Reshaping an antibody interface against a bacterial acylphosphatase

The target is an acylphosphatase from Burkholderiaceae. The site is a mostly helical surface that combines charged side chains with a small nonpolar patch, and the binder is an antibody Fv, numbered sequentially along each chain. Whether a replacement strengthens, weakens or preserves binding is computed rather than measured, as are all the structures.

Target sequence: MNVKRLTVYANPGSLRVVAVWKSLIEHRAQVCGWSAHVNNAGGRESLSVDLVDCPAERLAIISAALSAGPMTVLTSDAESTIRSS

Starting design: VH: EVQLQESGPSLVKPSQTLSLTCSVTGDSIHNNYLSWIRKFPGNKLEYMGYIFQQDQTSYHPSLKSRISITRDTSKNQHYLQLSSVTTEDTATYYCANLSLEYWGEGTLVTVSA VL: DIVLTQSPATLSVTPGDSVSLSCRASQSISKELHWYQQKSHESPRLLIKYAQRPTSGIPSRFSGSGSGTDFTLSINSVETEDFGMYFCQQSQKTPRTFGGGTKLEIK

Modelled complex:
Amino acid sequence: MNVKRLTVYANPGSLRVVAVWKSLIEHRAQVCGWSAHVNNAGGRESLSVDLVDCPAERLAIISAALSAGPMTVLTSDAESTIRSS
Amino acid sequence: EVQLQESGPSLVKPSQTLSLTCSVTGDSIHNNYLSWIRKFPGNKLEYMGYIFQQDQTSYHPSLKSRISITRDTSKNQHYLQLSSVTTEDTATYYCANLSLEYWGEGTLVTVSA
Amino acid sequence: DIVLTQSPATLSVTPGDSVSLSCRASQSISKELHWYQQKSHESPRLLIKYAQRPTSGIPSRFSGSGSGTDFTLSINSVETEDFGMYFCQQSQKTPRTFGGGTKLEIK
């Protein structure tokens, strides 16, 4: 199992969450987790999405699509974990 | 409404550097990250590489020693340089976005003595 | 590199015929296979992404299928505007690669 993390950052009010999810759907991303961070002190907001078995080329395509205007996109490897639910 | 246009010399001599510019107009989402693709005589397509966030690049392994893809976001322009060309580099060169959905018109570059 | 083999190299048909174009990958590429049309003196046009998803504005007579190594582009009732080159392209593994193309021509 290969998990990649895509994190979108933006200044408050500039994180276009709907556009992030539309791009993930358009590019067949398989999401195994996500988290959002909202800084009540006025710092940058972020949305992190964990993608299962995402080829590097697809990750680059998604990153390019989301790097428009006010959003900054970073990618990283995420450790896979096995958890009982 | 995104328009991509390649420009540069149509004739390059062997051993010289091929230099092309891709100008982007319209939707600004595509002016940061572009791909270069070429089509050889005989309809063979080759994905040459792309540039993305923080000027990181990904190049076709066979071109890695000769290729440079750069950009100037203030001019909405991307640049391809291919050094030490031979006649085997004769092709139509395209720029496109990373998903290859929007393509430029292409420019024929002939490498000939 | 992942090799994409397209067959047939040339397909001669009469408008109104239905056709299937094949693309076979040298190793599994899941659904990371995309189809392009290129008419004479034009740039490639993306038809189908991720094996089966048509792009906006593509006529409904075009459809794609397949997964893994065997992929098909189908054109129901070919129209005169459909003649030209068709390429498959994979994005599973770097470097991205294209197939050698199928020429769809009038009989």

At the outset, light-chain Glu32 forms salt bridges with the target's Arg28 and Arg58, light-chain Lys49 pairs with its Glu26, and light-chain Thr94 and Arg96 engage its Glu57. The heavy chain covers the helix face bearing the target's Ala60, Ile61 and Ala64.

The first design, heavy-chain Ser99→Tyr, is expected to reduce affinity greatly. This CDR-H3 serine only grazes the target's Ile61, and with tyrosine the complex cannot be modelled reliably. There may be no room for a ring here.

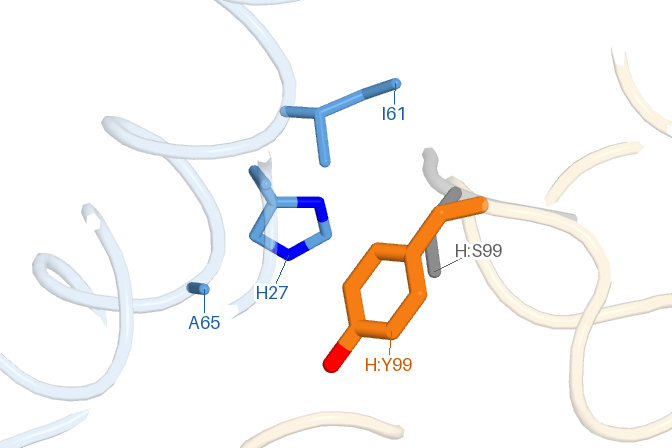
Heavy-chain Ser99→Tyr near target His27, Ile61 and Ala65, with the old side chain gray, the new one orange and target residues blue. The close-ups each come from a single predicted structure, whose polar contacts are dashed; the discussion ignores those that don't recur across predictions.

Light-chain Tyr50→Phe, Thr94→Ile and Arg96→Asn together make predicted binding far weaker. The original residues supply hydrogen bonds to the target's His27 and Glu57 and a salt bridge to Glu57. Removing so much polar chemistry plausibly explains why no dependable complex emerges, though the blame cannot be divided.

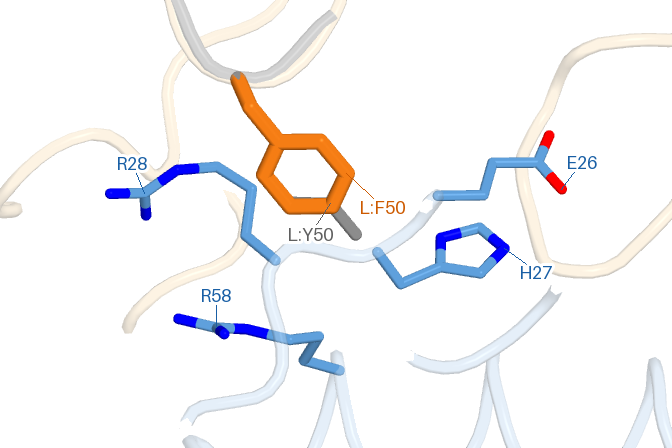
Light-chain Tyr50→Phe, overlaid on the earlier pose, with target Glu26, His27, Arg28 and Arg58.

Combining heavy-chain Leu98→Ile with light-chain Ser91→Glu and Gln92→Asn comes out behind in the prediction. Leu98 lies against the target's Ala60, Ile61 and Ala64, while the other two make only glancing contacts. The new placement is uncertain, but isoleucine could fit the helix differently, and Glu91 would bring a negative charge near the target's Glu57.

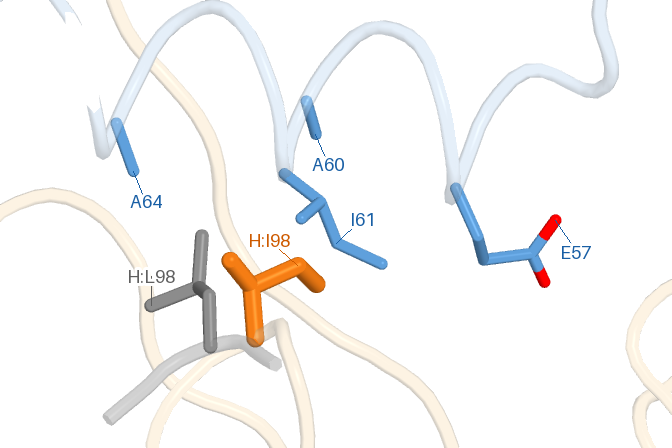
Heavy-chain Leu98→Ile with target Glu57, Ala60, Ile61 and Ala64.

Light-chain Ser91→Asn is expected to enhance affinity. Like serine, this CDR-L3 asparagine brushes the target's Pro55 and Glu57, but it also reaches Ile61, and heavy-chain Tyr50 gains a hydrogen bond to Glu57. A slightly longer neutral side chain may fill the space better. This becomes the best design so far.

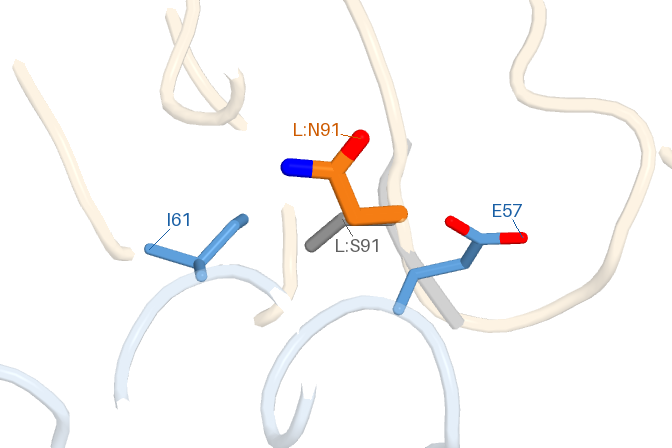
Light-chain Ser91→Asn with target Glu57 and Ile61.

On that background, heavy-chain Ser99→Ala with light-chain Glu32→Asn and Thr94→Ser is predicted to impair binding severely. The model finds no reliable arrangement. Glu32 had paired with the target's Arg58 and Thr94 had hydrogen-bonded to its Glu57; serine retains a hydroxyl, but asparagine cannot supply the charge.

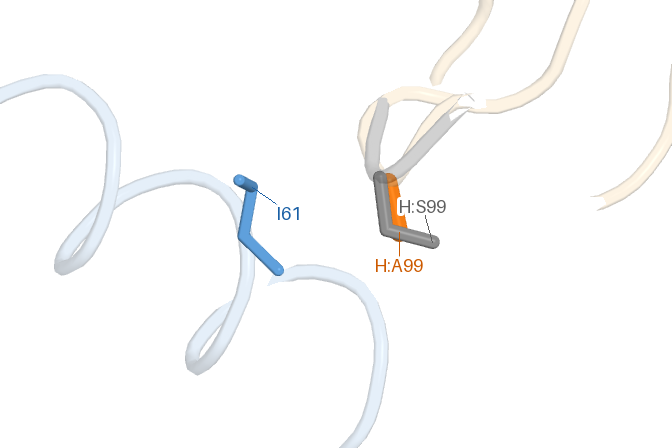
Heavy-chain Ser99→Ala, overlaid on the earlier pose, with target Ile61.

Light-chain Gln92→Asn alone is expected to give a weaker binder. Either amide just skims the target's Pro55, and heavy-chain Tyr50 adds contact with Glu57, so the contacts do not explain the loss.

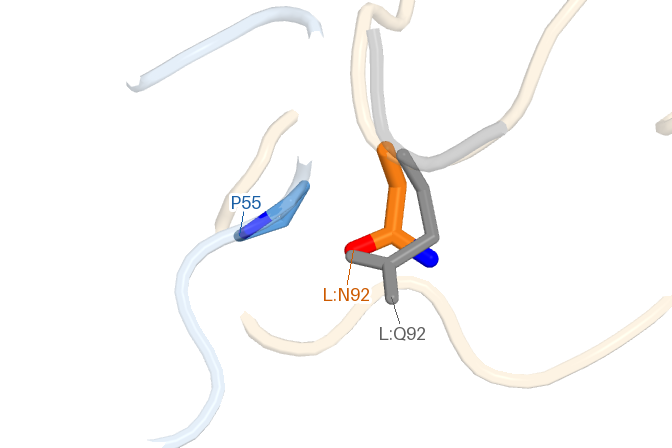
Light-chain Gln92→Asn with target Pro55.

With light-chain Glu32→Asn on its own, predicted binding is much weaker. This CDR-L1 position gives up the charge that paired with the target's Arg58, and the binder no longer docks convincingly. The replacement is damaging enough to account for the earlier triple's result, and suggests that Arg58 needs an acidic partner.

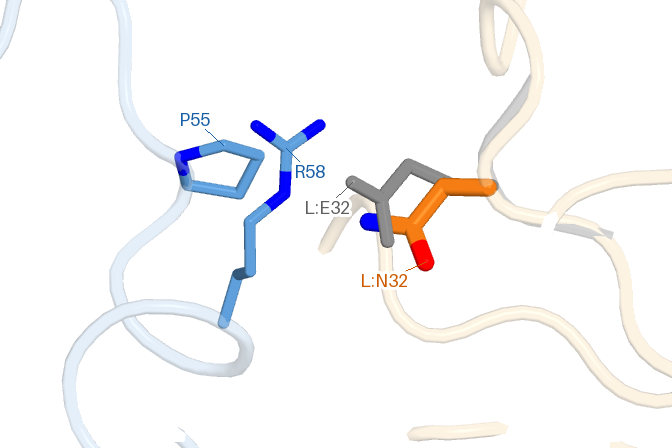
Light-chain Glu32→Asn, overlaid on the earlier pose, with target Pro55 and Arg58.

Light-chain Arg96→Leu comes out far behind in the prediction. Arginine lies along the target's Glu57 and Ile61 and forms a salt bridge with the former. Leucine might suit Ile61, but it is shorter and offers a carboxylate nothing, which may be why the docking becomes uncertain.

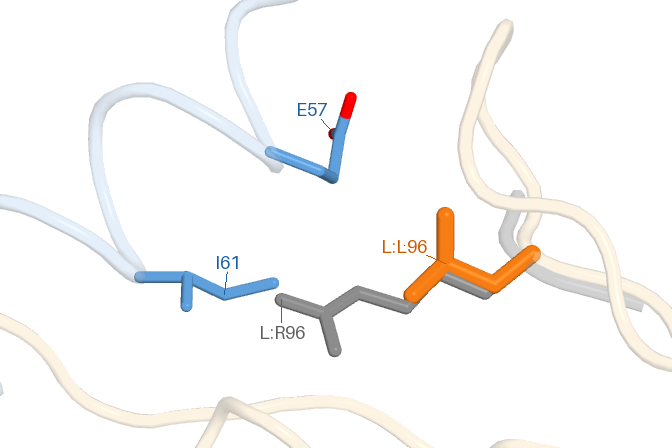
Light-chain Arg96→Leu with target Glu57 and Ile61.

Light-chain Lys31→Glu, Glu32→Pro and Asn91→Tyr together are expected to reduce affinity sharply. Glu31 gains a salt bridge to the target's Arg28, and Tyr91 rests against its Arg58 and Ile61, but proline forfeits the Arg58 salt bridge. Hydrogen bonds also disappear between heavy-chain Tyr50 and target Glu57, and between light-chain Arg53 and the target's Ile25 backbone. The losses apparently outweigh the gains.

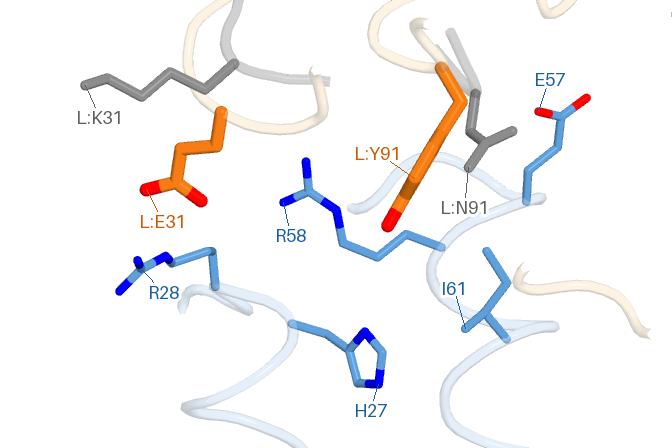
Light-chain Asn91→Tyr and Lys31→Glu with target His27, Arg28, Glu57, Arg58 and Ile61.

Heavy-chain Ser58→Gly is predicted to impair binding greatly. The serine has only marginal contact with the target's Glu57, too little to explain why the complex becomes unreliable. Glycine may loosen this part of CDR-H2.

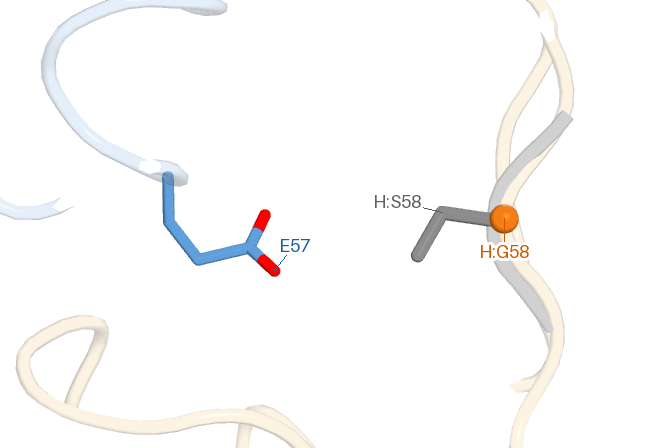
Heavy-chain Ser58→Gly, overlaid on the earlier pose, with target Glu57.

For heavy-chain Gln53→Val, predicted binding is weaker. Glutamine lightly touches the target's Val73, Leu74 and Thr75, whereas the shorter valine skims Ser67 and Val73. Heavy-chain His30 and Tyr50 gain contacts with the target's Ala68 and Glu57, respectively, so the cause is unclear, although reach toward the strand may matter.

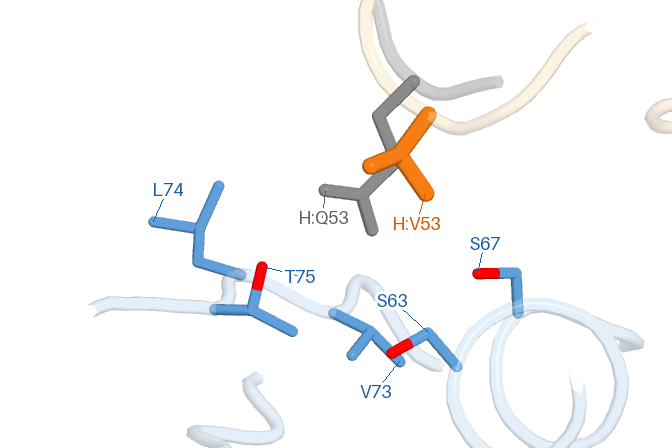
Heavy-chain Gln53→Val with target Ser63, Ser67, Val73, Leu74 and Thr75.

The design with heavy-chain Tyr50→Leu, Ser58→Tyr and Ser99→Gly is expected to be a weaker binder. Tyr50 had hydrogen-bonded to the target's Glu57 and leaned on its Ala60. Now the antibody sits differently, with Leu50 and Tyr58 against the target's Met1 and Gly99 near its Glu79, so these contacts say little about the original site.

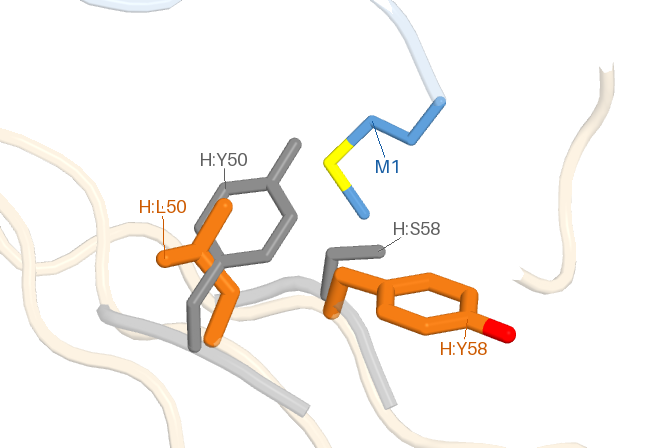
Heavy-chain Tyr50→Leu and Ser58→Tyr with target Met1, the old binder overlaid on the new pose.

Heavy-chain Phe52→Met and Leu98→Phe with light-chain Tyr50→Asn come out well behind in the prediction. These alter the side chains covering the target's Ala60, Ser63 and Ala64, and remove the tyrosine that hydrogen-bonds to its His27 and lies against Arg28. Disturbing both regions at once may explain the lack of a credible complex.

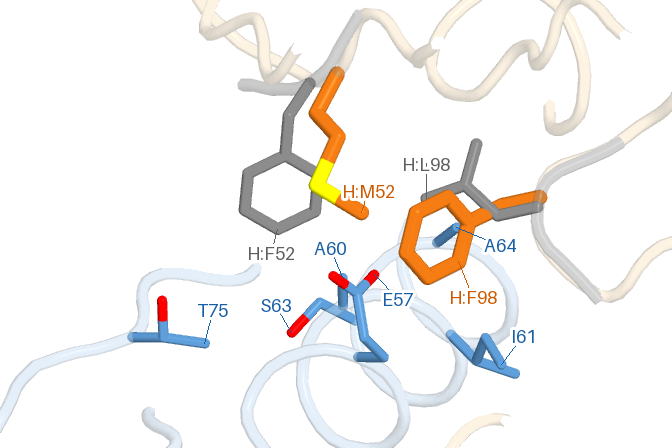
Heavy-chain Leu98→Phe and Phe52→Met, overlaid on the earlier pose, with target Glu57, Ala60, Ile61, Ser63, Ala64 and Thr75.

Light-chain Lys31→Asp is predicted to improve binding. Lysine had placed a positive charge against the target's Arg28; aspartate keeps that contact and forms salt bridges with both Arg28 and Arg58. The charge match seems to outweigh the loss of heavy-chain Tyr50's hydrogen bond to Glu57. Glutamate here also paired with Arg28, so its companions probably caused that earlier setback. Asp31 joins Asn91 in the best design so far.

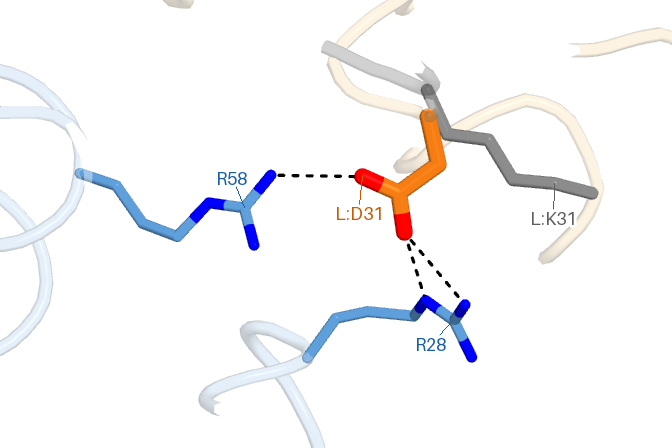
Light-chain Lys31→Asp with target Arg28 and Arg58.

Adding heavy-chain Leu98→Ile with light-chain Gln92→Asn and Arg96→Leu makes predicted binding far weaker. The design alters the contact with the target's Ala60 and Ala64, removes the salt bridge to its Glu57, and yields no trustworthy placement. Both light-chain replacements were unfavorable singly, so the isoleucine cannot be judged.

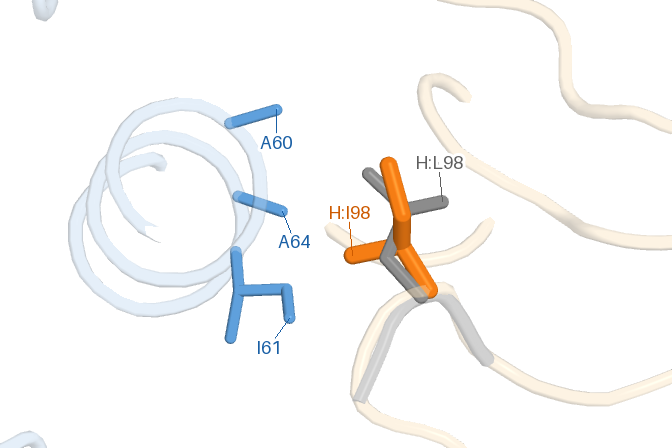
Heavy-chain Leu98→Ile, overlaid on the earlier pose, with target Ala60, Ile61 and Ala64.

Light-chain Arg96→Leu alone, now with Asp31 present, is expected to reduce affinity greatly. As before, the complex is poorly defined without arginine against the target's Glu57 and Ile61. The added salt bridges elsewhere evidently do not compensate.

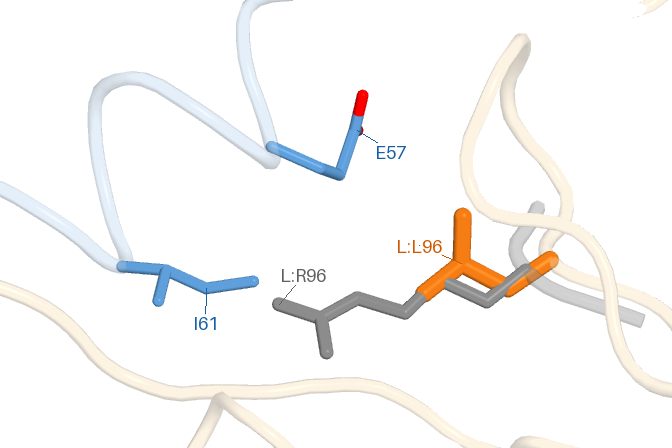
Light-chain Arg96→Leu with target Glu57 and Ile61.

Light-chain Thr94→His leaves predicted binding about the same. Histidine gives up threonine's hydrogen bond to the target's Glu57, but heavy-chain Tyr50 makes one instead, perhaps offsetting the loss. Heavy-chain Phe52 also loses contact with the target's Ser63. Threonine is retained.

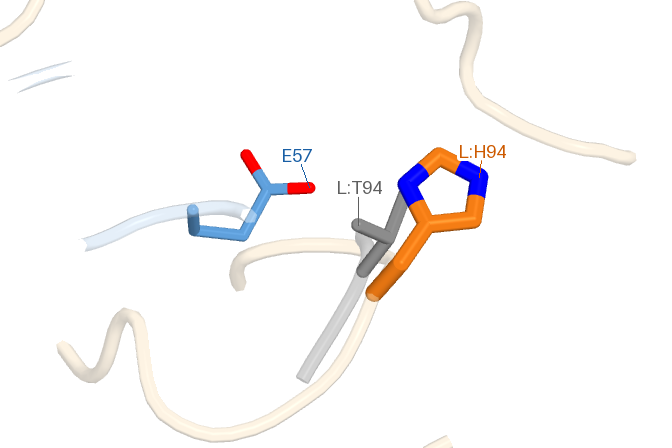
Light-chain Thr94→His with target Glu57.

Heavy-chain Ile29→Pro and Phe52→Ala with light-chain Glu32→Asp are expected to enhance affinity. Asp32 preserves the salt bridge to the target's Arg58, while Pro29 loses steady contact with its Ala68, and Ala52 with its Ala60 and Ser63. Heavy-chain Leu98 and light-chain Asn91 now press against the target's Ile61. Light-chain Arg96 loses that contact and its Glu57 salt bridge, and light-chain Tyr50 leaves Arg58. The binder may seat more snugly around Ile61, but no single replacement can take the credit. All three are kept.

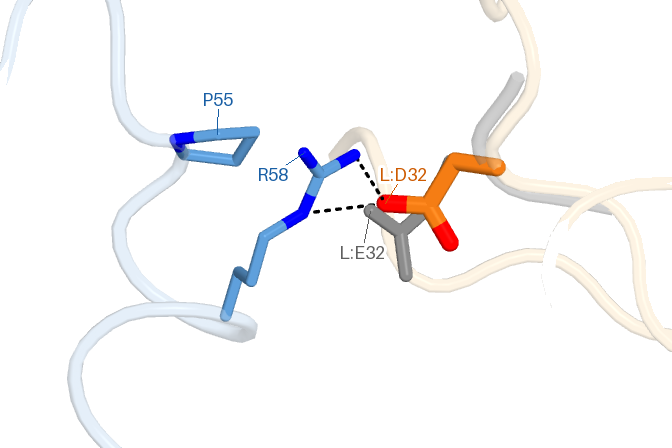
Light-chain Glu32→Asp with target Pro55 and Arg58.

This is the best design overall, with a confidently modelled interface and predicted binding far stronger than at the start. It carries heavy-chain Ile29→Pro and Phe52→Ala, and light-chain Lys31→Asp, Glu32→Asp and Ser91→Asn.

Final design: VH: EVQLQESGPSLVKPSQTLSLTCSVTGDSPHNNYLSWIRKFPGNKLEYMGYIAQQDQTSYHPSLKSRISITRDTSKNQHYLQLSSVTTEDTATYYCANLSLEYWGEGTLVTVSA VL: DIVLTQSPATLSVTPGDSVSLSCRASQSISDDLHWYQQKSHESPRLLIKYAQRPTSGIPSRFSGSGSGTDFTLSINSVETEDFGMYFCQQNQKTPRTFGGGTKLEIK

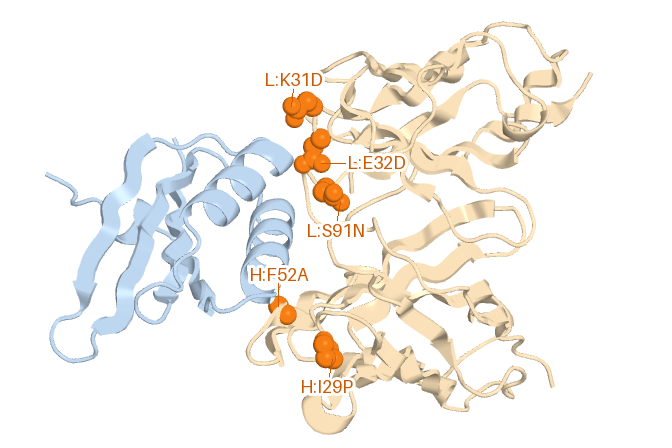
The whole final complex, with the target pale blue, the binder pale orange and side chains that differ from the start as orange spheres.

The predictions favor acidic side chains at light-chain 31 and 32, which end up paired with the target's Arg28 and Arg58, respectively. They favor a modest neutral amide at light-chain 91, beside the target's Ile61, and arginine over leucine at light-chain 96. That arginine ends up against Glu57 without a salt bridge, so its length and polarity may matter as well as its charge. Light-chain 94 accepts threonine or histidine.

The rest of the modelled interface relies on heavy-chain Leu98, Tyr33 and Tyr50 covering the target's helix from Ala60 to Ser67, and on light-chain Lys49, Tyr50 and Arg53 making polar contacts from the target's Ile25 to His27. None of these was changed alone, so keeping them is prudent rather than proven.

The predictions argue against removing the charge at light-chain 32, putting tyrosine at heavy-chain 99 or glycine at heavy-chain 58, and shortening heavy-chain Gln53 to valine or light-chain Gln92 to asparagine. Even positions that scarcely meet this target can matter to predicted binding.